Designing a minibinder for a bacterial DUF1553 domain-containing protein

The target is a bacterial DUF1553 domain-containing protein, modelled with this sequence: MREGGPTPEDRIVFAFRIATARRPDSHELAVLVKAFRKRLEAYRRDADAAQNLVSVGEAPRDSSLDVVELAAYTIVANIILNLDETITKS

The starting minibinder is: DERELRFGAVRARLERENGRVLAYLNVPAEDEDSKDVRIATVESLEEALRRVERRIRRIFRLGERLARQ

In silico complex, binder last:
Amino acid sequence: MREGGPTPEDRIVFAFRIATARRPDSHELAVLVKAFRKRLEAYRRDADAAQNLVSVGEAPRDSSLDVVELAAYTIVANIILNLDETITKS
Amino acid sequence: DERELRFGAVRARLERENGRVLAYLNVPAEDEDSKDVRIATVESLEEALRRVERRIRRIFRLGERLARQ
């Protein structure tokens, strides 16, 4: 995929739908986008922290990815995957 | 009887209760606060560690998909 990616909002909606099988409402999306922007800004100021986050799990398969963006999106992924409805316990 | 594990900025906590192991993952919340979310209740420490590792792996894979899209 050579095109510029969709907006962070679009990407977050897509990931949310993958994890939950529904679209986020406006409040949920705002929370996730705010978390993304906050982390993106923080990692821009501290690239070592971003590198540390992304290097702890499985090594990234695509070394062309922006480490700061990857770190911020990983924080958002943590939030999405731990919503009550995505946890297997009921 | 509690043990904390770290995977970079992602923290997990294991707690023993009535012969079972409860696994928690620390998740960012609004602003700077975070909370522990229970992700599994299992019979052994070994299974709890597998569940935590699998969850962490899913998180990093989804983050990569988000960054790549």
């Amino acid at each position: 995929m050579r095109e510029g990616g969709p907006t962070p909002e679009d990407r977050i909606v897509f990931a949310f739908r993958i994890a939950t099988a529904r679209r986020p409402d406006s409040h949920e999306l705002a929370v996730l986008v705010k978390a993304f922007r906050k982390r993106l800004e923080a990692y821009r100021r501290d690239a070592d922290a971003a590198q540390n986050l992304v290097s702890v799990g499985e090594a990234p398969r695509d070394s062309s990815l922006d480490v700061v963006e990857l770190a911020a999106y990983t924080i958002v992924a943590n939030i999405i995957l731990n919503l009550d409805e995505t946890i297997t316990k009921s | 009887d509690e043990r904390e594990l770290r995977f970079g900025a992602v923290r997990a906590r294991l707690e023993r209760e009535n012969g079972r192991v409860l696994a928690y993952l620390n998740v960012p919340a609004e602003d700077e606060d975070s909370k522990d979310v229970r992700i599994a209740t299992v019979e052994s420490l070994e299974e709890a560690l597998r569940r935590v590792e699998r969850r962490i792996r899913r998180i990093f894979r989804l983050g990569e998909r988000l960054a790549r899209q």

Every structure and effect described here is a computed prediction, and none comes from a measurement.

The first design combines G63Y and L66P in the binder's helix, and predicted affinity is far lower. L66 originally rests against target R11, I12, A15 and Y73, with a backbone hydrogen bond to R11, while G63 skims the target's helical surface. The variant cannot be placed reliably. Proline may disrupt the helix and tyrosine may lack room, but their effects cannot be separated.

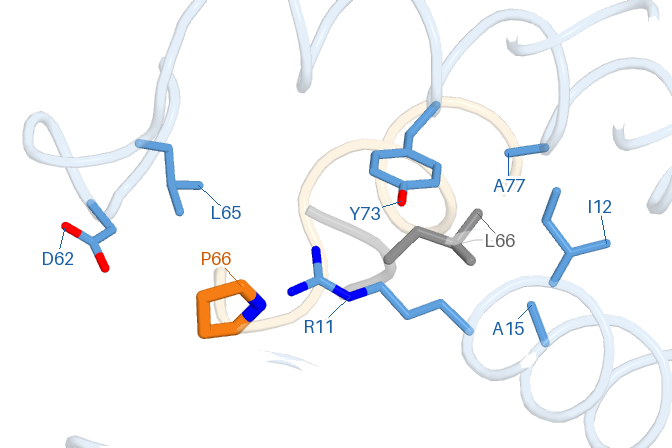
L66P, overlaid on the parent's pose near target R11, I12, A15 and Y73, with the old side chain gray, the new one orange and target residues blue. Here and below, any dashes link polar atoms that lie close in one sampled model; the text counts only contacts that most of the models share.

Pairing I39R in the fourth strand with R65N in the helix is predicted to diminish binding. R39 hydrogen-bonds to target N82 and leans on I87, both of which isoleucine only grazes. However, N65 loses arginine's light touch on target F14 and I18, binder N26 loses its hydrogen bond to target N78, and binder V27 slips off target I79 and N82. These losses may outweigh the gains.

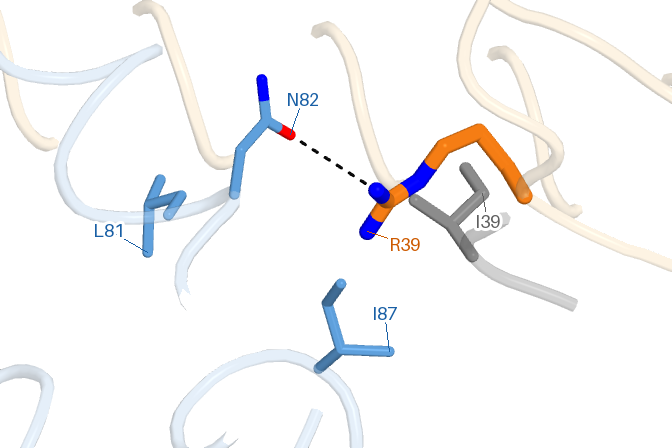
I39R beside target L81, N82 and I87.

T41V, also in the fourth strand, leaves predicted affinity about the same. The swap replaces a hydroxyl with a methyl group at a position where neither residue keeps contact with the target.

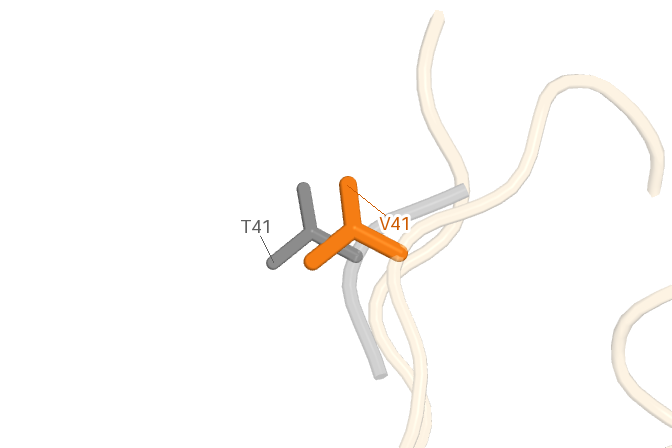
T41V, with no target residue close enough to draw.

With R38T in the fourth strand and E64M in the helix, predicted binding hardly moves. Position 38 gives up a faint contact with target I87, and position 64 exchanges one target loop contact, L65, for another, A59.

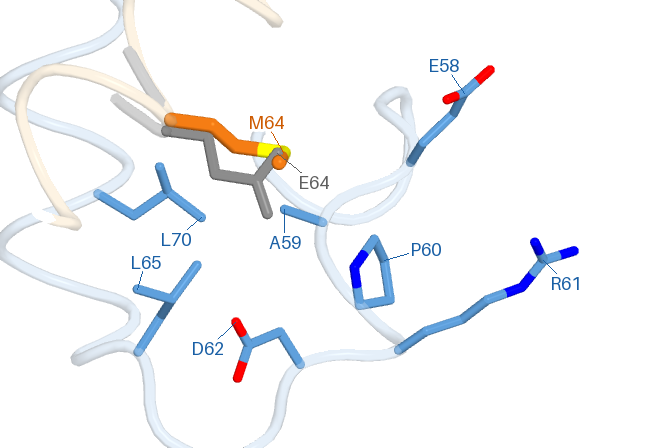
E64M near target E58, A59, D62 and L65.

The helix mutation L66W, on its own, is predicted to diminish binding sharply. Leucine's fit among target R11, I12, A15 and Y73 gives way to an uncertain binding arrangement. Tryptophan is hydrophobic too, so the likely problem is its much larger, rigid ring.

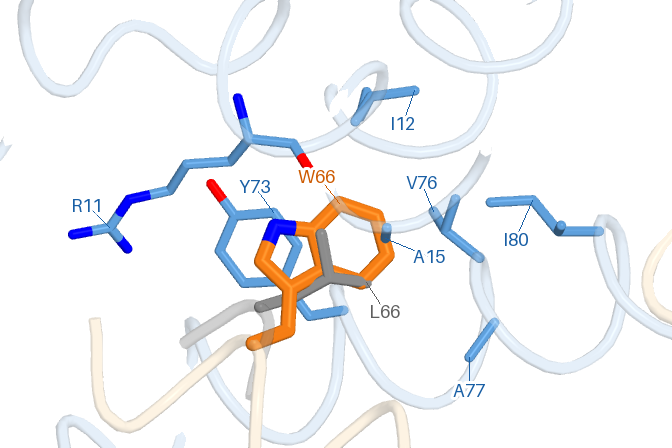
L66W among target R11, I12, A15, Y73 and A77.

G8K, in a binder loop, makes predicted affinity much lower. The glycine just brushes target N52 and V56, and the lysine variant has no dependable placement. There may be too little space for a long side chain, or the loop may need glycine's backbone flexibility.

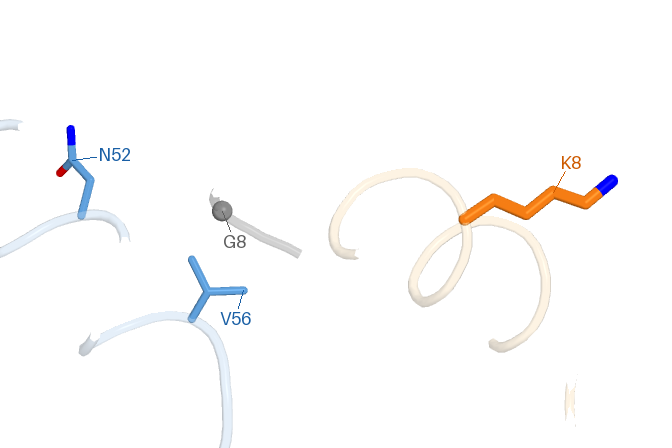
G8K, overlaid on the parent's pose near target N52 and V56.

R68A, near the end of the helix, has little effect on predicted binding. Alanine gives up the salt bridge to target D62 and scarcely reaches target L65, which suggests that this charge pair is dispensable.

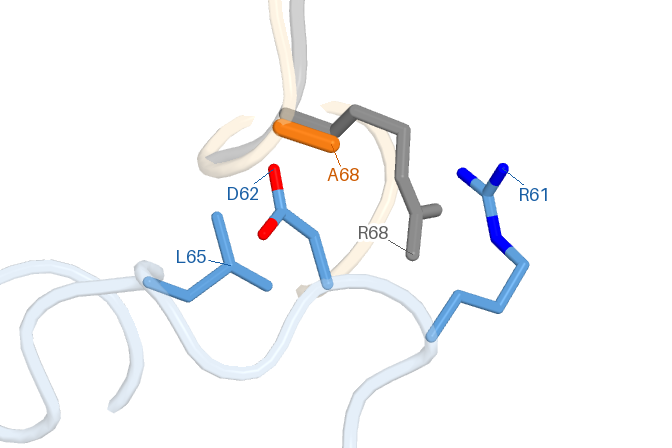
R68A beside target R61, D62 and L65.

Predicted affinity holds steady with the loop mutation E30D. Glutamate only grazes target V31, so the shorter aspartate keeps the charge and has little contact to lose.

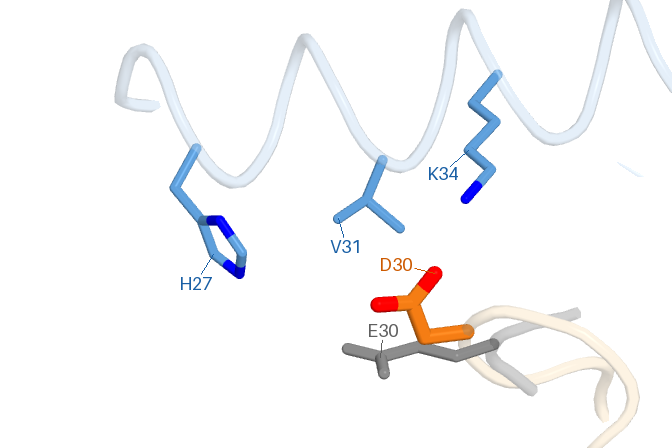
E30D near target H27, V31 and K34.

F60A removes an aromatic ring from the helix, and predicted binding is essentially unchanged. The contact with target T74 disappears, but binder E30 and I56 settle against target V31 and V56, and binder E64 forms a salt bridge with target R61. These adjustments may compensate for the missing ring.

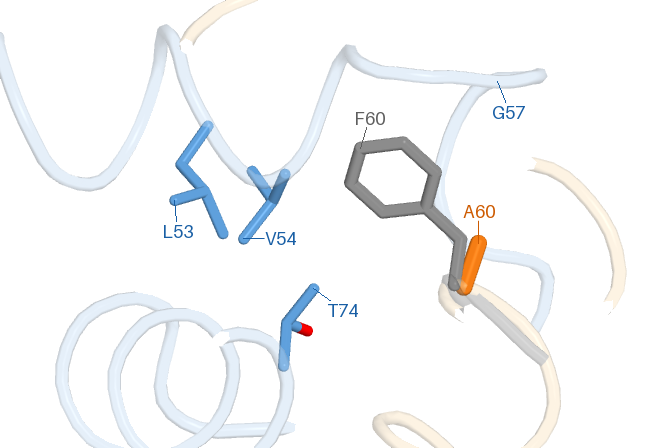
F60A beside target L53, V54, G57 and T74.

Together, V27A in a loop and L66E in the helix are predicted to diminish binding greatly. In the parent sequence, V27 lies against target N78, I79 and N82, and L66 occupies a largely nonpolar site. The variant finds no convincing position on the target. Burying a charge at 66 is a plausible cause, though trimming V27 may contribute.

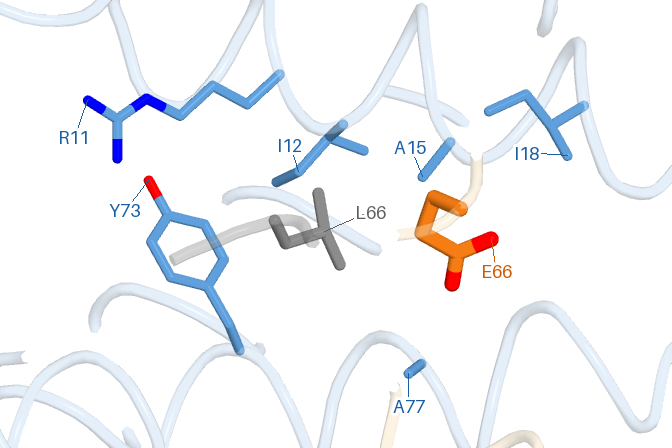
L66E, overlaid on the parent's pose near target R11, I12, A15 and Y73.

The loop mutation D31G makes no real difference to predicted affinity. The hydrogen bond to target K38 uses the binder's backbone, so glycine can make it as well.

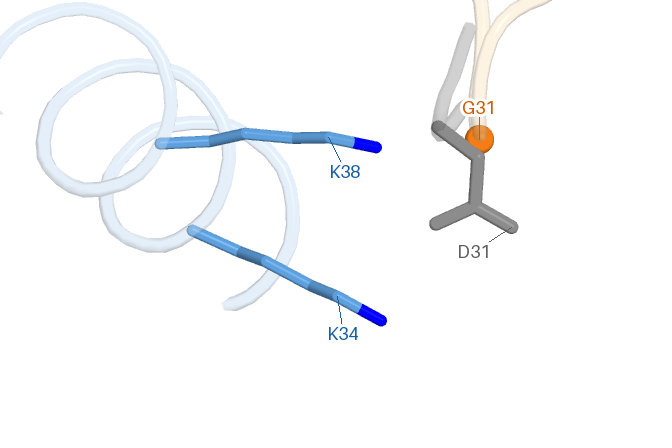
D31G near target K34 and K38.

Combining A9G in a loop with E64R in the helix is predicted to boost binding. Where A9 rests on target L53, G9 makes a backbone-to-backbone hydrogen bond with it. Position 64 leaves target L65 to lie against target L70 and form a salt bridge with target E58, an acid that glutamate would tend to repel. Either mutation could be responsible, and both are carried into the new parent sequence.

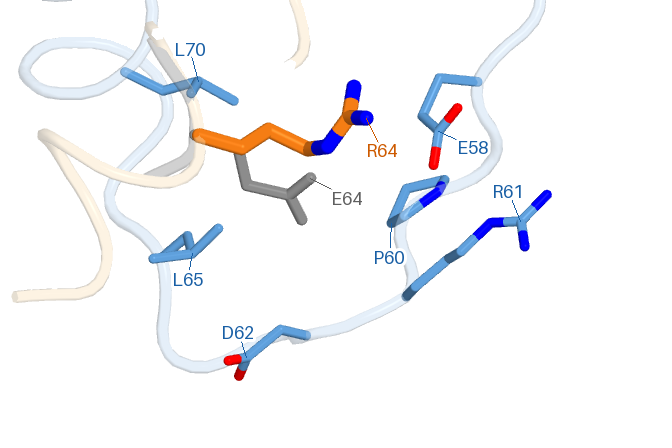
E64R among target E58, D62, L65 and L70.

When V37N is added in the fourth strand, predicted affinity is higher again. Valine only skims target N82 and I87, whereas asparagine sits against N82 and hydrogen-bonds to it, so an amide seems the better partner for this polar spot. Other contacts shift too: binder V10 meets target V56, and binder P28 and D31 engage target R39, the latter through a salt bridge. The backbone hydrogen bonds from binder G9 and N26 are lost. V37N joins the parent sequence.

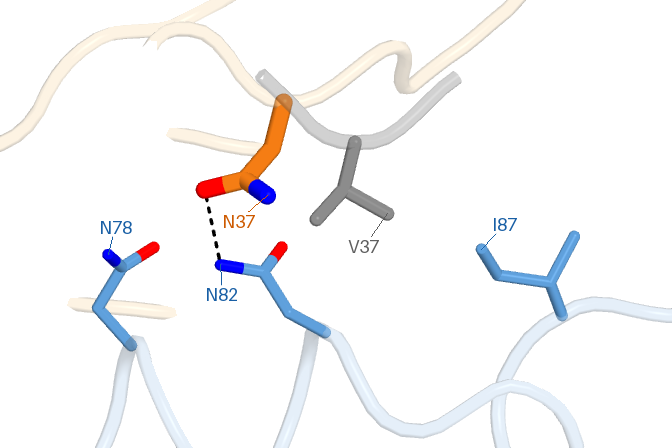
V37N beside target N78, N82 and I87.

The helix mutations R65L and R68N leave predicted binding level with this new parent. Salt bridges to target E3 and D62 disappear, while binder L65 settles on target F14 and I18 and binder N68 on target L65. Trading charge pairs for packing appears to come out about even.

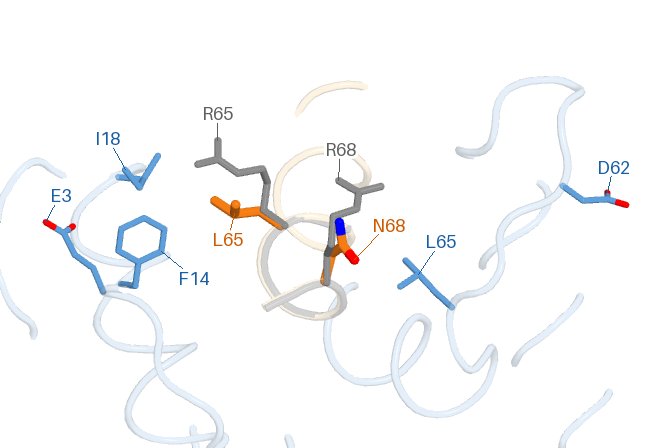
R65L and R68N near target E3, F14, I18, D62 and L65.

Predicted affinity is lower with I59M in the helix. Isoleucine presses against target N78 and L81, while methionine keeps N78 but swaps L81 for T74. Binder V10 and P28 also lose contacts, although new ones form elsewhere. The compact, branched isoleucine probably fits this surface better than a longer, flexible chain.

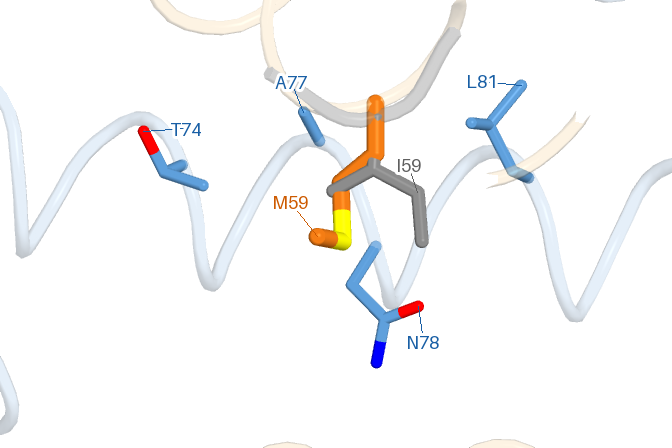
I59M among target T74, A77, N78 and L81.

A design with L62Y and L66A, both in the helix, has far lower predicted affinity. The two leucines sit one turn apart and share target A15 and A77, with L62 also reaching target L81. Without them, the binder's placement is unreliable. Tyrosine may crowd the patch and alanine may leave a gap, but neither is tested alone.

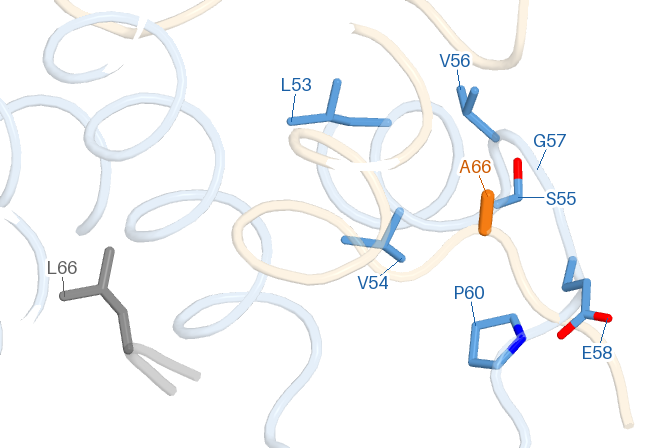
L66A, overlaid on the parent's pose, with target L53, V54, V56 and E58.

R65L alone, in the helix, produces no appreciable change in predicted binding. Leucine replaces the salt bridge to target E3 with a nonpolar contact to target F14, and binder R64 comes off target L70. Position 65 seems to accept either chemistry, and the parent sequence keeps its arginine.

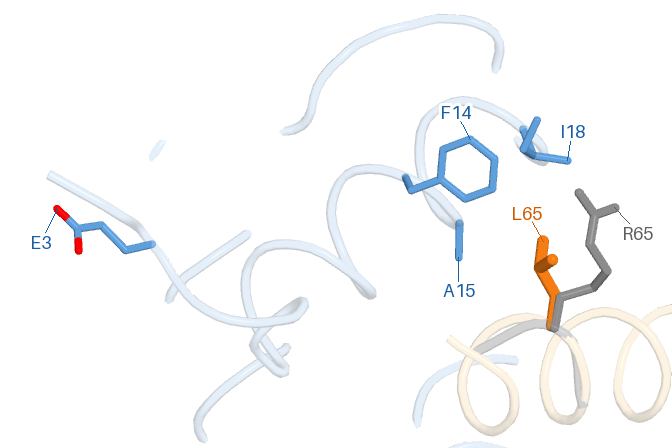
R65L beside target E3, F14, A15 and I18.

The best design overall carries A9G, V37N and E64R, and its predicted affinity is far higher than that of the starting sequence: DERELRFGGVRARLERENGRVLAYLNVPAEDEDSKDNRIATVESLEEALRRVERRIRRIFRLGRRLARQ

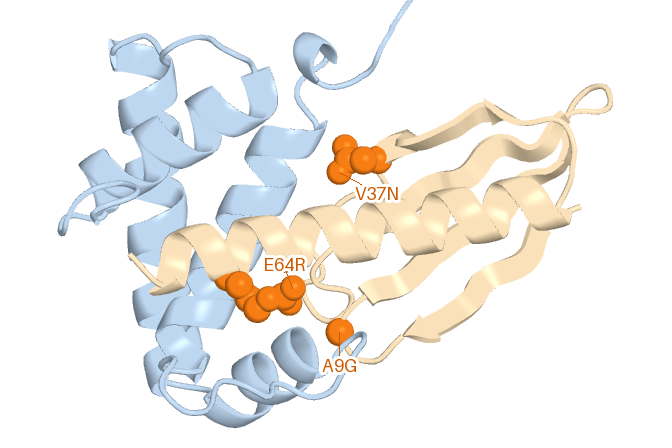
The final complex, with the target pale blue, the binder pale orange and side chains that differ from the start as orange spheres.

For this target, the predictions favor a helix that lays medium-sized aliphatic side chains across the surface formed by target I12, A15, Y73, A77, N78 and L81. That means isoleucine at binder position 59 and leucine at 66, and probably leucine at 62, although that position is only changed together with 66.

Around this core, they favor asparagine at binder position 37 to hydrogen-bond with target N82, and glycine at 9 together with arginine at 64. The basis of that pair's advantage is uncertain, since neither the hydrogen bond to target L53 nor the salt bridge to target E58 persists in the final model. Binder positions 30, 31, 38, 41, 65 and 68 each tolerate at least one substitution. So does position 60 in the starting sequence, though F60 makes broader contact in the final design, reaching target L53, V54 and V56 as well as T74.

The clearest things to avoid are tryptophan at binder position 66, lysine in place of G8 and methionine at 59. Proline, glutamate or alanine at 66, tyrosine at 62 or 63, and alanine at 27 are suspect from double mutations, as is the pairing of I39R with R65N. Above all, the predictions favor keeping binder L66, since every design that replaces it is predicted to bind far more weakly.